# Designing a minibinder against a DUF86 protein

The target is a DUF86 domain-containing protein from Alicyclobacillus.

Target sequence: MFLTKDHKRQIEAWLEALSARAAWLEDLAEREDAWEEDLTWQLAAERALWTSVEYVTDIASLIIDALVMRDPGGYADIVKVLVEEEVLDARWFDVFTGVIDFRSRLLRDHARITPKDVREAVSRYADLFAPFMDQIRAFLRNH

Starting binder: SEREETLRRLKERFEENNEANDVFVKNMKRFIKEGVKPEDVDGSAAREAKKILPEFTEEELRDGFRHFYRALLNR

Co-folded model of the target and the binder:
């Protein structure tokens, strides 16, 4: 139930990496061209979305473990534990579950993902990472 | 009070020392898994922590573990 200096340093390093991806995704979401039809941009967008969700769960897992919160029962539950602890907003999480589901599709059902699916995911989810980082930073100020 | 100050100092040491923090977290997880009641917290965690935090007595450490465990259960 105590965050060490090393815990906070690790979280800040992960927040920095996530911030770069969030900015990149938000810029991509504003583009009007058909970037998703270019394989390089499609793969980059998929990778950025996937790793951004990984950073969210990495940060959440560290906090859960260090503060002895309940053990999550599955991947999405990692984020939900922080919602239950009121570290993360429930309304934000309701929307964020969509990008967790999309990550699962990228990993387990990749052949069915279309360029249009990737563009829609970027449009829908790119702006969710900034509020996450704001909430984690607010939490760290009080710990 | 003297107790409140001791608990404050102990909290600072758990925040500053990774090894001490690891001992604390390990024992909190053990207490939860075993269903230990705060009043039944034994001295084993305190003796383990004493090796890392020799500035506290075993009694202070045991009281600290009990106090923080009670706080954790009420969170």

Every structure here, and every verdict on binding, is computed rather than measured.

## Variant 1

Q: Binder Phe68, in helix 4, rests against target Met1 and Phe2. How does changing phenylalanine 68 to valine affect recognition?

A: Predicted recognition suffers badly, and no reliable bound arrangement emerges. Valine is probably too short to fill the ring's space. The starting design remains the current lead.

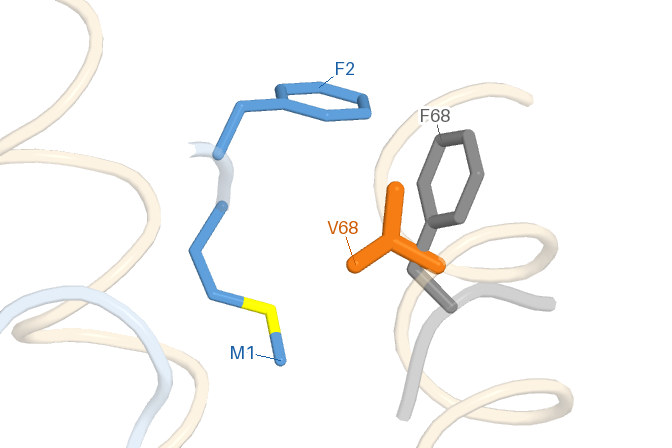
Phenylalanine 68 to valine, with the old side chain in gray, the new one in orange, and target Met1 and Phe2 in blue. Dashes in these pictures mark polar contacts in a single prediction; some don't hold up in repeat predictions, and the text doesn't count them.

## Variant 2

Q: Binder Lys11, in helix 1, lies against target Phe2. Can we change lysine 11 to leucine without losing binding?

A: No, binding is predicted to drop sharply, and the binder's placement becomes uncertain. Lysine's long, flexible carbon chain may fit along the ring in a way that branched leucine cannot.

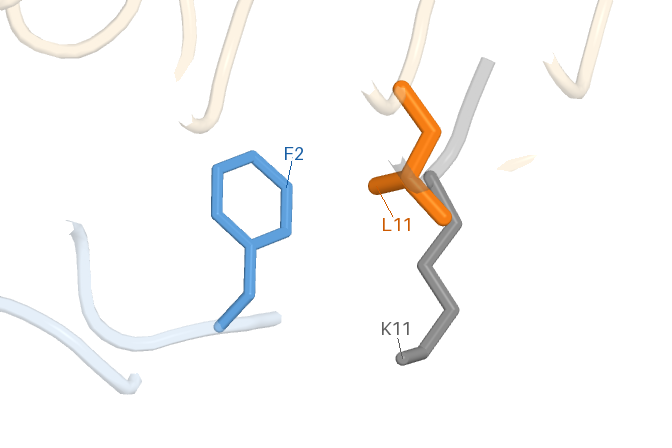
Lysine 11 to leucine, beside target Phe2.

## Variant 3

Q: Binder Glu15 touches target Phe2, while binder Phe24 and Phe68 each touch target Met1 and Phe2. Combine glutamate 15 to asparagine, phenylalanine 24 to glutamate and phenylalanine 68 to tryptophan: better, worse or a tie?

A: Far worse, by prediction, with no dependable model of the complex. A charge at position 24 or extra bulk at 68 could disrupt the nonpolar packing, but no single edit can be blamed.

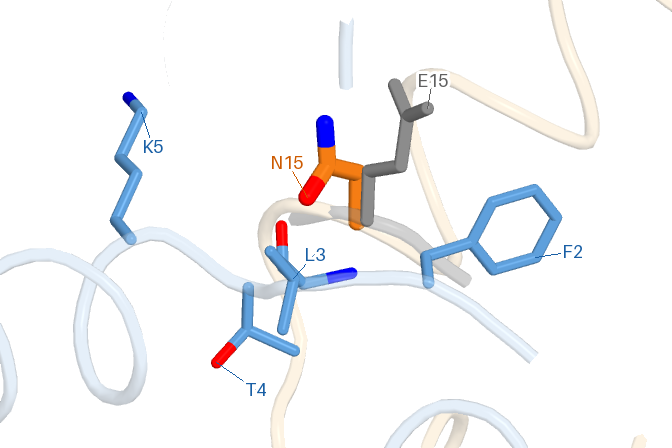
Glutamate 15 to asparagine, near target Phe2, Leu3, Thr4 and Lys5.

## Variant 4

Q: Binder Lys29, in helix 2, forms a salt bridge with target Asp65. What does lysine 29 to isoleucine do to recognition?

A: Computed recognition falls steeply, and it is unclear where the binder sits. Isoleucine has neither the reach nor the charge to pair with aspartate, which may account for the loss.

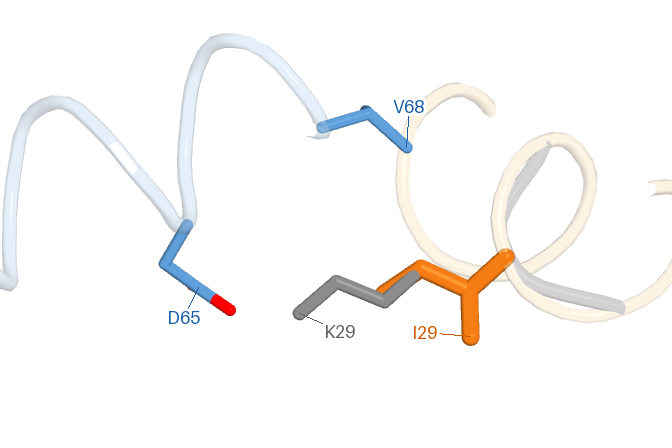
Lysine 29 to isoleucine, overlaid on the earlier design's pose, with target Asp65 and Val68.

## Variant 5

Q: Binder Val25, also in helix 2, meets target Val68. Could we order valine 25 to methionine without worrying about binding?

A: No, expected binding is much weaker, and no trustworthy fit is found. Both residues are nonpolar, so the trouble may be methionine's length in a space suited to something compact.

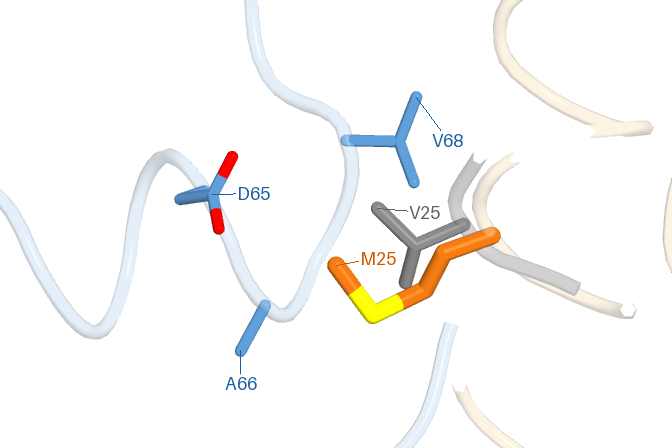
Valine 25 to methionine, near target Asp65, Ala66 and Val68.

## Variant 6

Q: Binder Ala71, in helix 4, only grazes target Met1. How would you tag alanine 71 to glutamine: better, worse or tie?

A: A predicted tie. Glutamine makes fuller contact with target Met1, but this apparently adds little, and the edit is not kept.

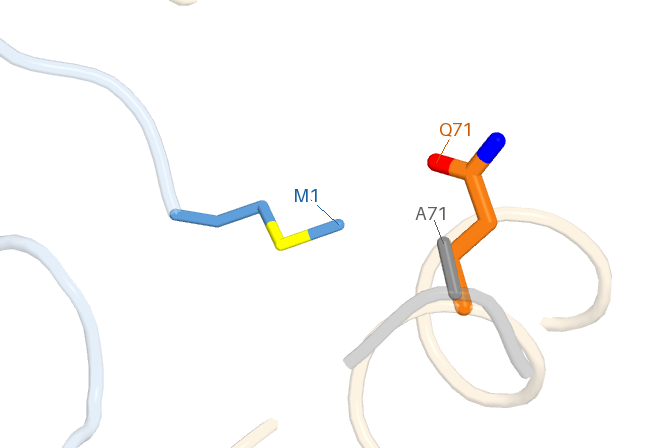
Alanine 71 to glutamine, beside target Met1.

## Variant 7

Q: Return to binder Lys11 and its contact with target Phe2. How does recognition respond to lysine 11 to aspartate?

A: It is predicted to suffer greatly, leaving no convincing placement. Since both leucine and aspartate fare badly, their shared lack of lysine's reach or positive charge is a plausible cause.

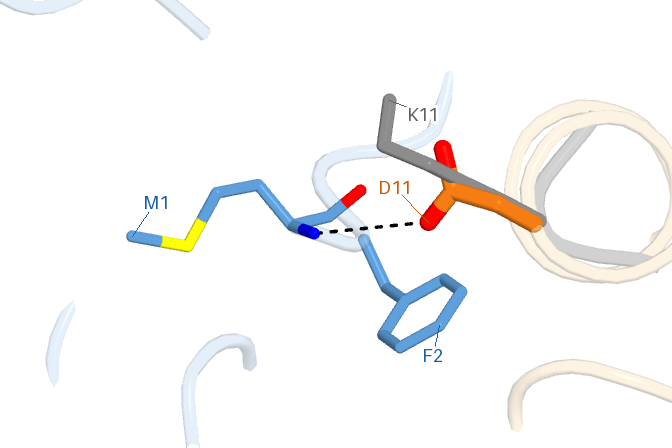
Lysine 11 to aspartate, with target Met1 and Phe2.

## Variant 8

Q: Binder Leu72, in helix 4, sits against target Met1 and Val68. Can we change leucine 72 to histidine without giving up binding?

A: Yes, binding is predicted to improve. Histidine keeps both contacts and adds a hydrogen bond to the backbone of target Val68, which leucine's side chain cannot make. That pairing of packing and polarity probably explains the gain.

Elsewhere, binder Met28 shifts from target Val68 to Met1, binder Lys29 gains contact with target Val68, and binder Arg75 loses its hydrogen bonds to the backbone of target Leu67 and Val68. This variant becomes the current lead.

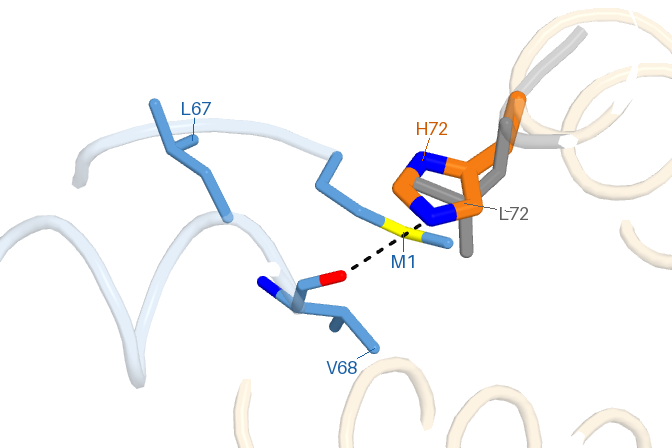
Leucine 72 to histidine, with target Met1, Leu67 and Val68.

## Variant 9

Q: In the current lead, Glu15 of helix 1 touches target Phe2, and its backbone forms a hydrogen bond with that of target Lys5. Is glutamate 15 to proline better, worse or a tie?

A: Much worse in the prediction, with the bound arrangement unresolved. Proline lacks an amide hydrogen and constrains the backbone, so it may distort the helix and the pairing with target Lys5.

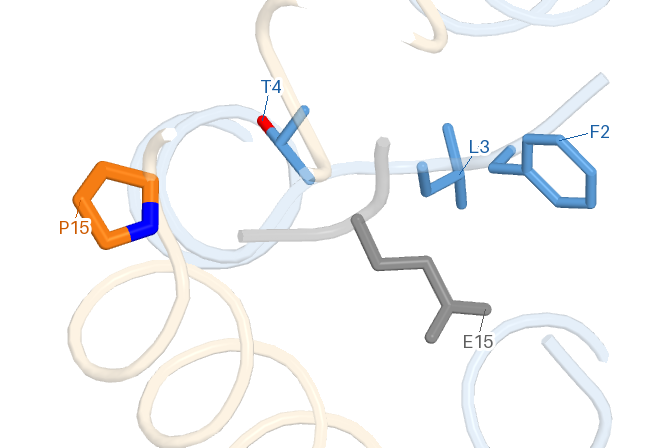
Glutamate 15 to proline, overlaid on the earlier design's pose, with target Phe2, Leu3 and Thr4.

## Variant 10

Q: Binder Glu2 has no lasting target contact. Binder Lys29 pairs with target Asp65 and touches Val68, while binder His72 touches target Met1 and Val68 and bonds to the latter's backbone. What happens to recognition with glutamate 2 to arginine, lysine 29 to arginine and histidine 72 to tyrosine?

A: Modelled recognition suffers heavily. Binder Arg2 remains unengaged. Binder Arg29 still touches target Val68 but trades the salt bridge for a hydrogen bond to the backbone of target Asp65. Binder Tyr72 keeps the backbone bond and the contact with target Met1, but no longer packs against target Val68.

Binder Val25 also loses target Val68, and binder Asn18 loses its hydrogen bond to target Thr4. The larger side chains may push the surfaces out of register, though their effects cannot be separated.

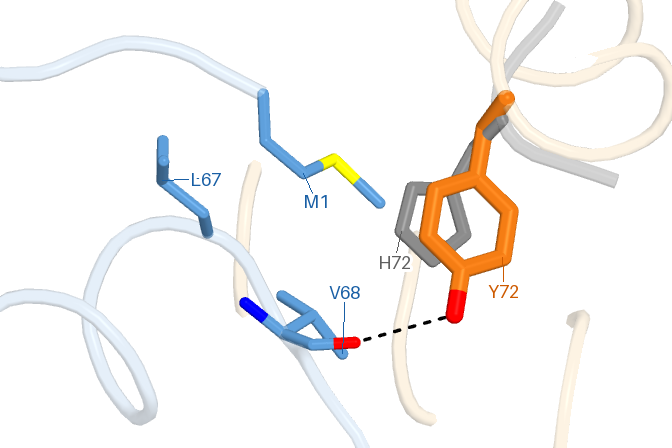
Histidine 72 to tyrosine, with target Met1, Leu67 and Val68.

## Variant 11

Q: Binder Glu15 contacts target Phe2 and Lys5, whereas the binder's Asn17, in a loop, and Arg70, in helix 4, have no regular target partner. Can we order glutamate 15 to glutamine, asparagine 17 to serine and arginine 70 to aspartate without losing binding?

A: Yes, computed binding improves, and all three edits join the current lead. Binder Gln15 keeps glutamate's contacts, binder Ser17 just brushes target Thr4, and binder Asp70 makes no consistent contact. These small differences do not explain the gain or show which edit supplies it.

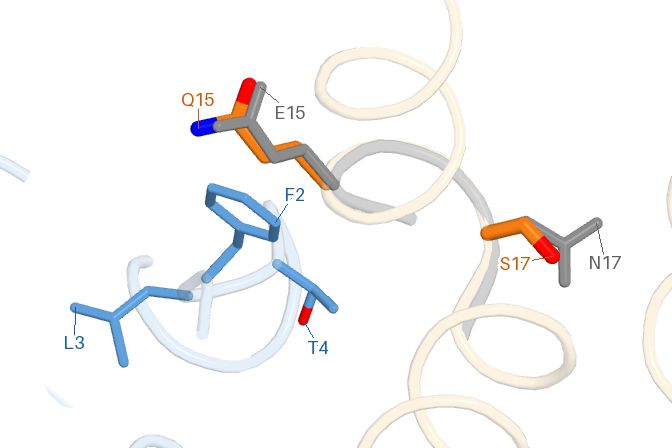
Glutamate 15 to glutamine and asparagine 17 to serine, near target Phe2, Leu3 and Thr4.

## Variant 12

Q: Binder Lys11 and Phe14 both lean on target Phe2, and binder Val25 on target Val68. Take lysine 11 to glutamate, phenylalanine 14 to isoleucine and valine 25 to leucine together: better, worse or tie?

A: Predicted to be far worse. Binder Glu11 and Ile14 still reach target Phe2, but binder Leu25 only skims target Asp65, Ala66 and Val68, and binder His72 loses its hydrogen bond to the target backbone. This fits the earlier sensitivity of positions 11 and 25 without isolating a cause.

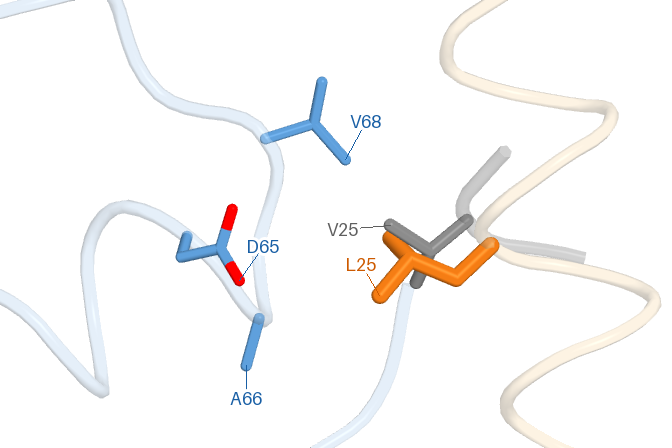
Valine 25 to leucine, near target Asp65, Ala66 and Val68.

## Variant 13

Q: Binder Phe24, in helix 2, presses against target Met1 and Phe2. What effect does phenylalanine 24 to leucine have on recognition?

A: Predicted recognition improves, and the edit enters the current lead. Leucine touches the same residues, so the contacts alone give no reason. Perhaps a smaller nonpolar side chain settles more comfortably here.

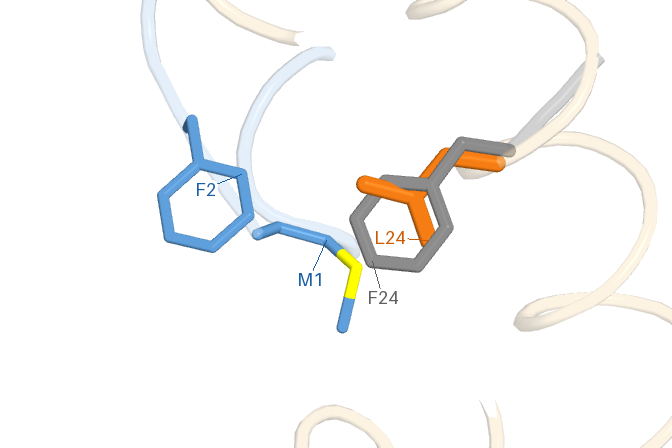
Phenylalanine 24 to leucine, beside target Met1 and Phe2.

## Variant 14

Q: Binder Glu16, in helix 1, has no persistent target contact. Could we make glutamate 16 to aspartate without a cost in binding?

A: Yes, binding is expected to hold steady. Aspartate forms a salt bridge with target Lys5, but competition from water may leave little net benefit. The edit is not carried forward.

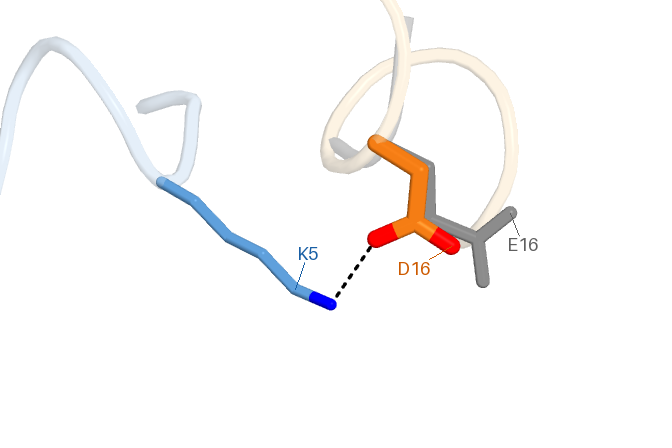
Glutamate 16 to aspartate, beside target Lys5.

## Variant 15

Q: Binder Lys50, in helix 3, does not steadily touch the target. Which tag fits lysine 50 to arginine: better, worse or tie?

A: A computed tie. Arginine preserves the charge and likewise stays off the interface, which probably explains why little changes. The current lead stands.

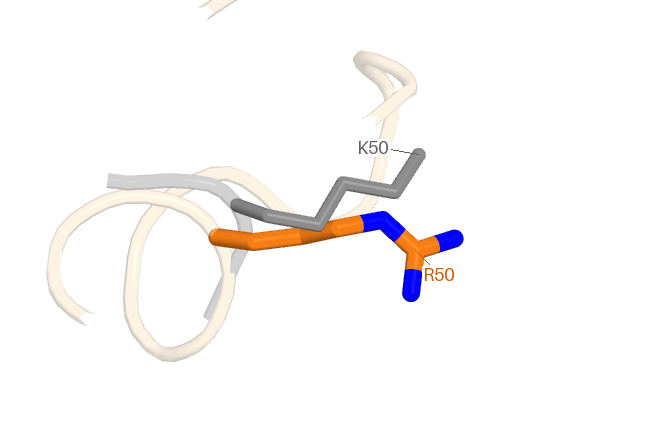
Lysine 50 to arginine, with no target residue close enough to draw.

## Variant 16

Q: Binder Phe14, in helix 1, contacts target Phe2. How does phenylalanine 14 to tyrosine affect recognition?

A: Predicted recognition looks essentially the same. The ring still meets target Phe2, and the added hydroxyl seems to contribute little. The current lead keeps phenylalanine.

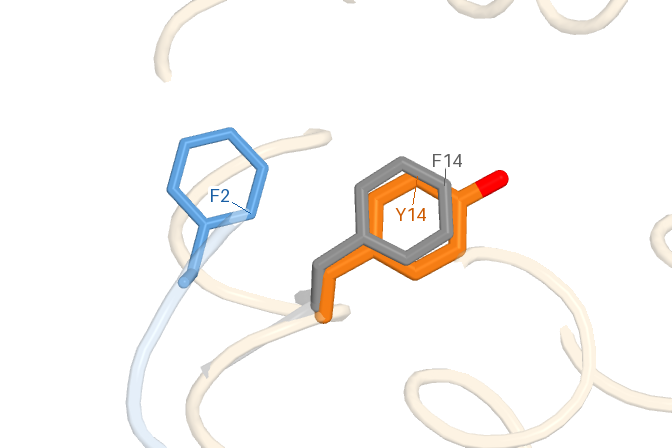
Phenylalanine 14 to tyrosine, beside target Phe2.

## Variant 17

Q: Binder Lys37 lies in a loop without a stable target contact. Can we order lysine 37 to aspartate and keep binding?

A: Yes, modelled binding stays about level. Aspartate finds no target partner either, so the reversed charge is probably too remote to matter. The edit is left out.

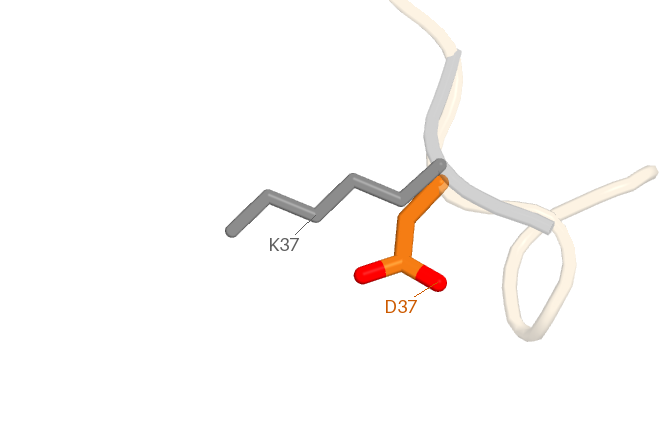
Lysine 37 to aspartate, with no target residue near enough to show.

## What the target wants

The best design overall is variant 13, which is predicted to bind far better than the start. It carries glutamate 15 to glutamine, asparagine 17 to serine, phenylalanine 24 to leucine, arginine 70 to aspartate and leucine 72 to histidine.

Final binder: SEREETLRRLKERFQESNEANDVLVKNMKRFIKEGVKPEDVDGSAAREAKKILPEFTEEELRDGFRHFYDAHLNR

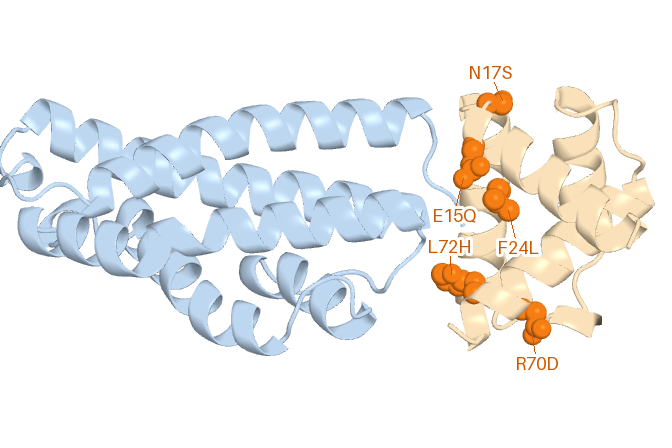
The whole final complex, with the target in pale blue, the binder in pale orange and the side chains that differ from the start as orange spheres.

The predictions favor a closely fitted, largely nonpolar surface around target Met1 and Phe2. Binder Lys11, Phe14, Gln15, Leu24 and Phe68 gather around the phenylalanine, while binder Leu24, Met28 and His72 meet the methionine. Among the residues tried, the preferences are long lysine at 11, either phenylalanine or tyrosine at 14, leucine at 24 and phenylalanine at 68. Glutamine fits at 15, where the backbone pairs with target Lys5.

Around target Val68, the predictions favor compact valine at binder position 25, lysine at 29, and histidine at 72, which both packs and bonds to the target backbone. Binder Lys29 pairs with target Asp65 in earlier designs, though the final model retains only its contact with target Val68. Binder Asn18 forms hydrogen bonds with target Thr4 and Asp6, binder Asn21 bonds to the backbone of target Phe2, and binder Arg75 forms a salt bridge with target Glu85. No variant tests these three positions.

The predictions argue against shorter side chains at binder position 11, proline at 15, larger residues at 25, isoleucine at 29 and a small residue at 68. Added contacts at 16 and 71, like the remote edits at 37 and 50, leave expected binding about where it is.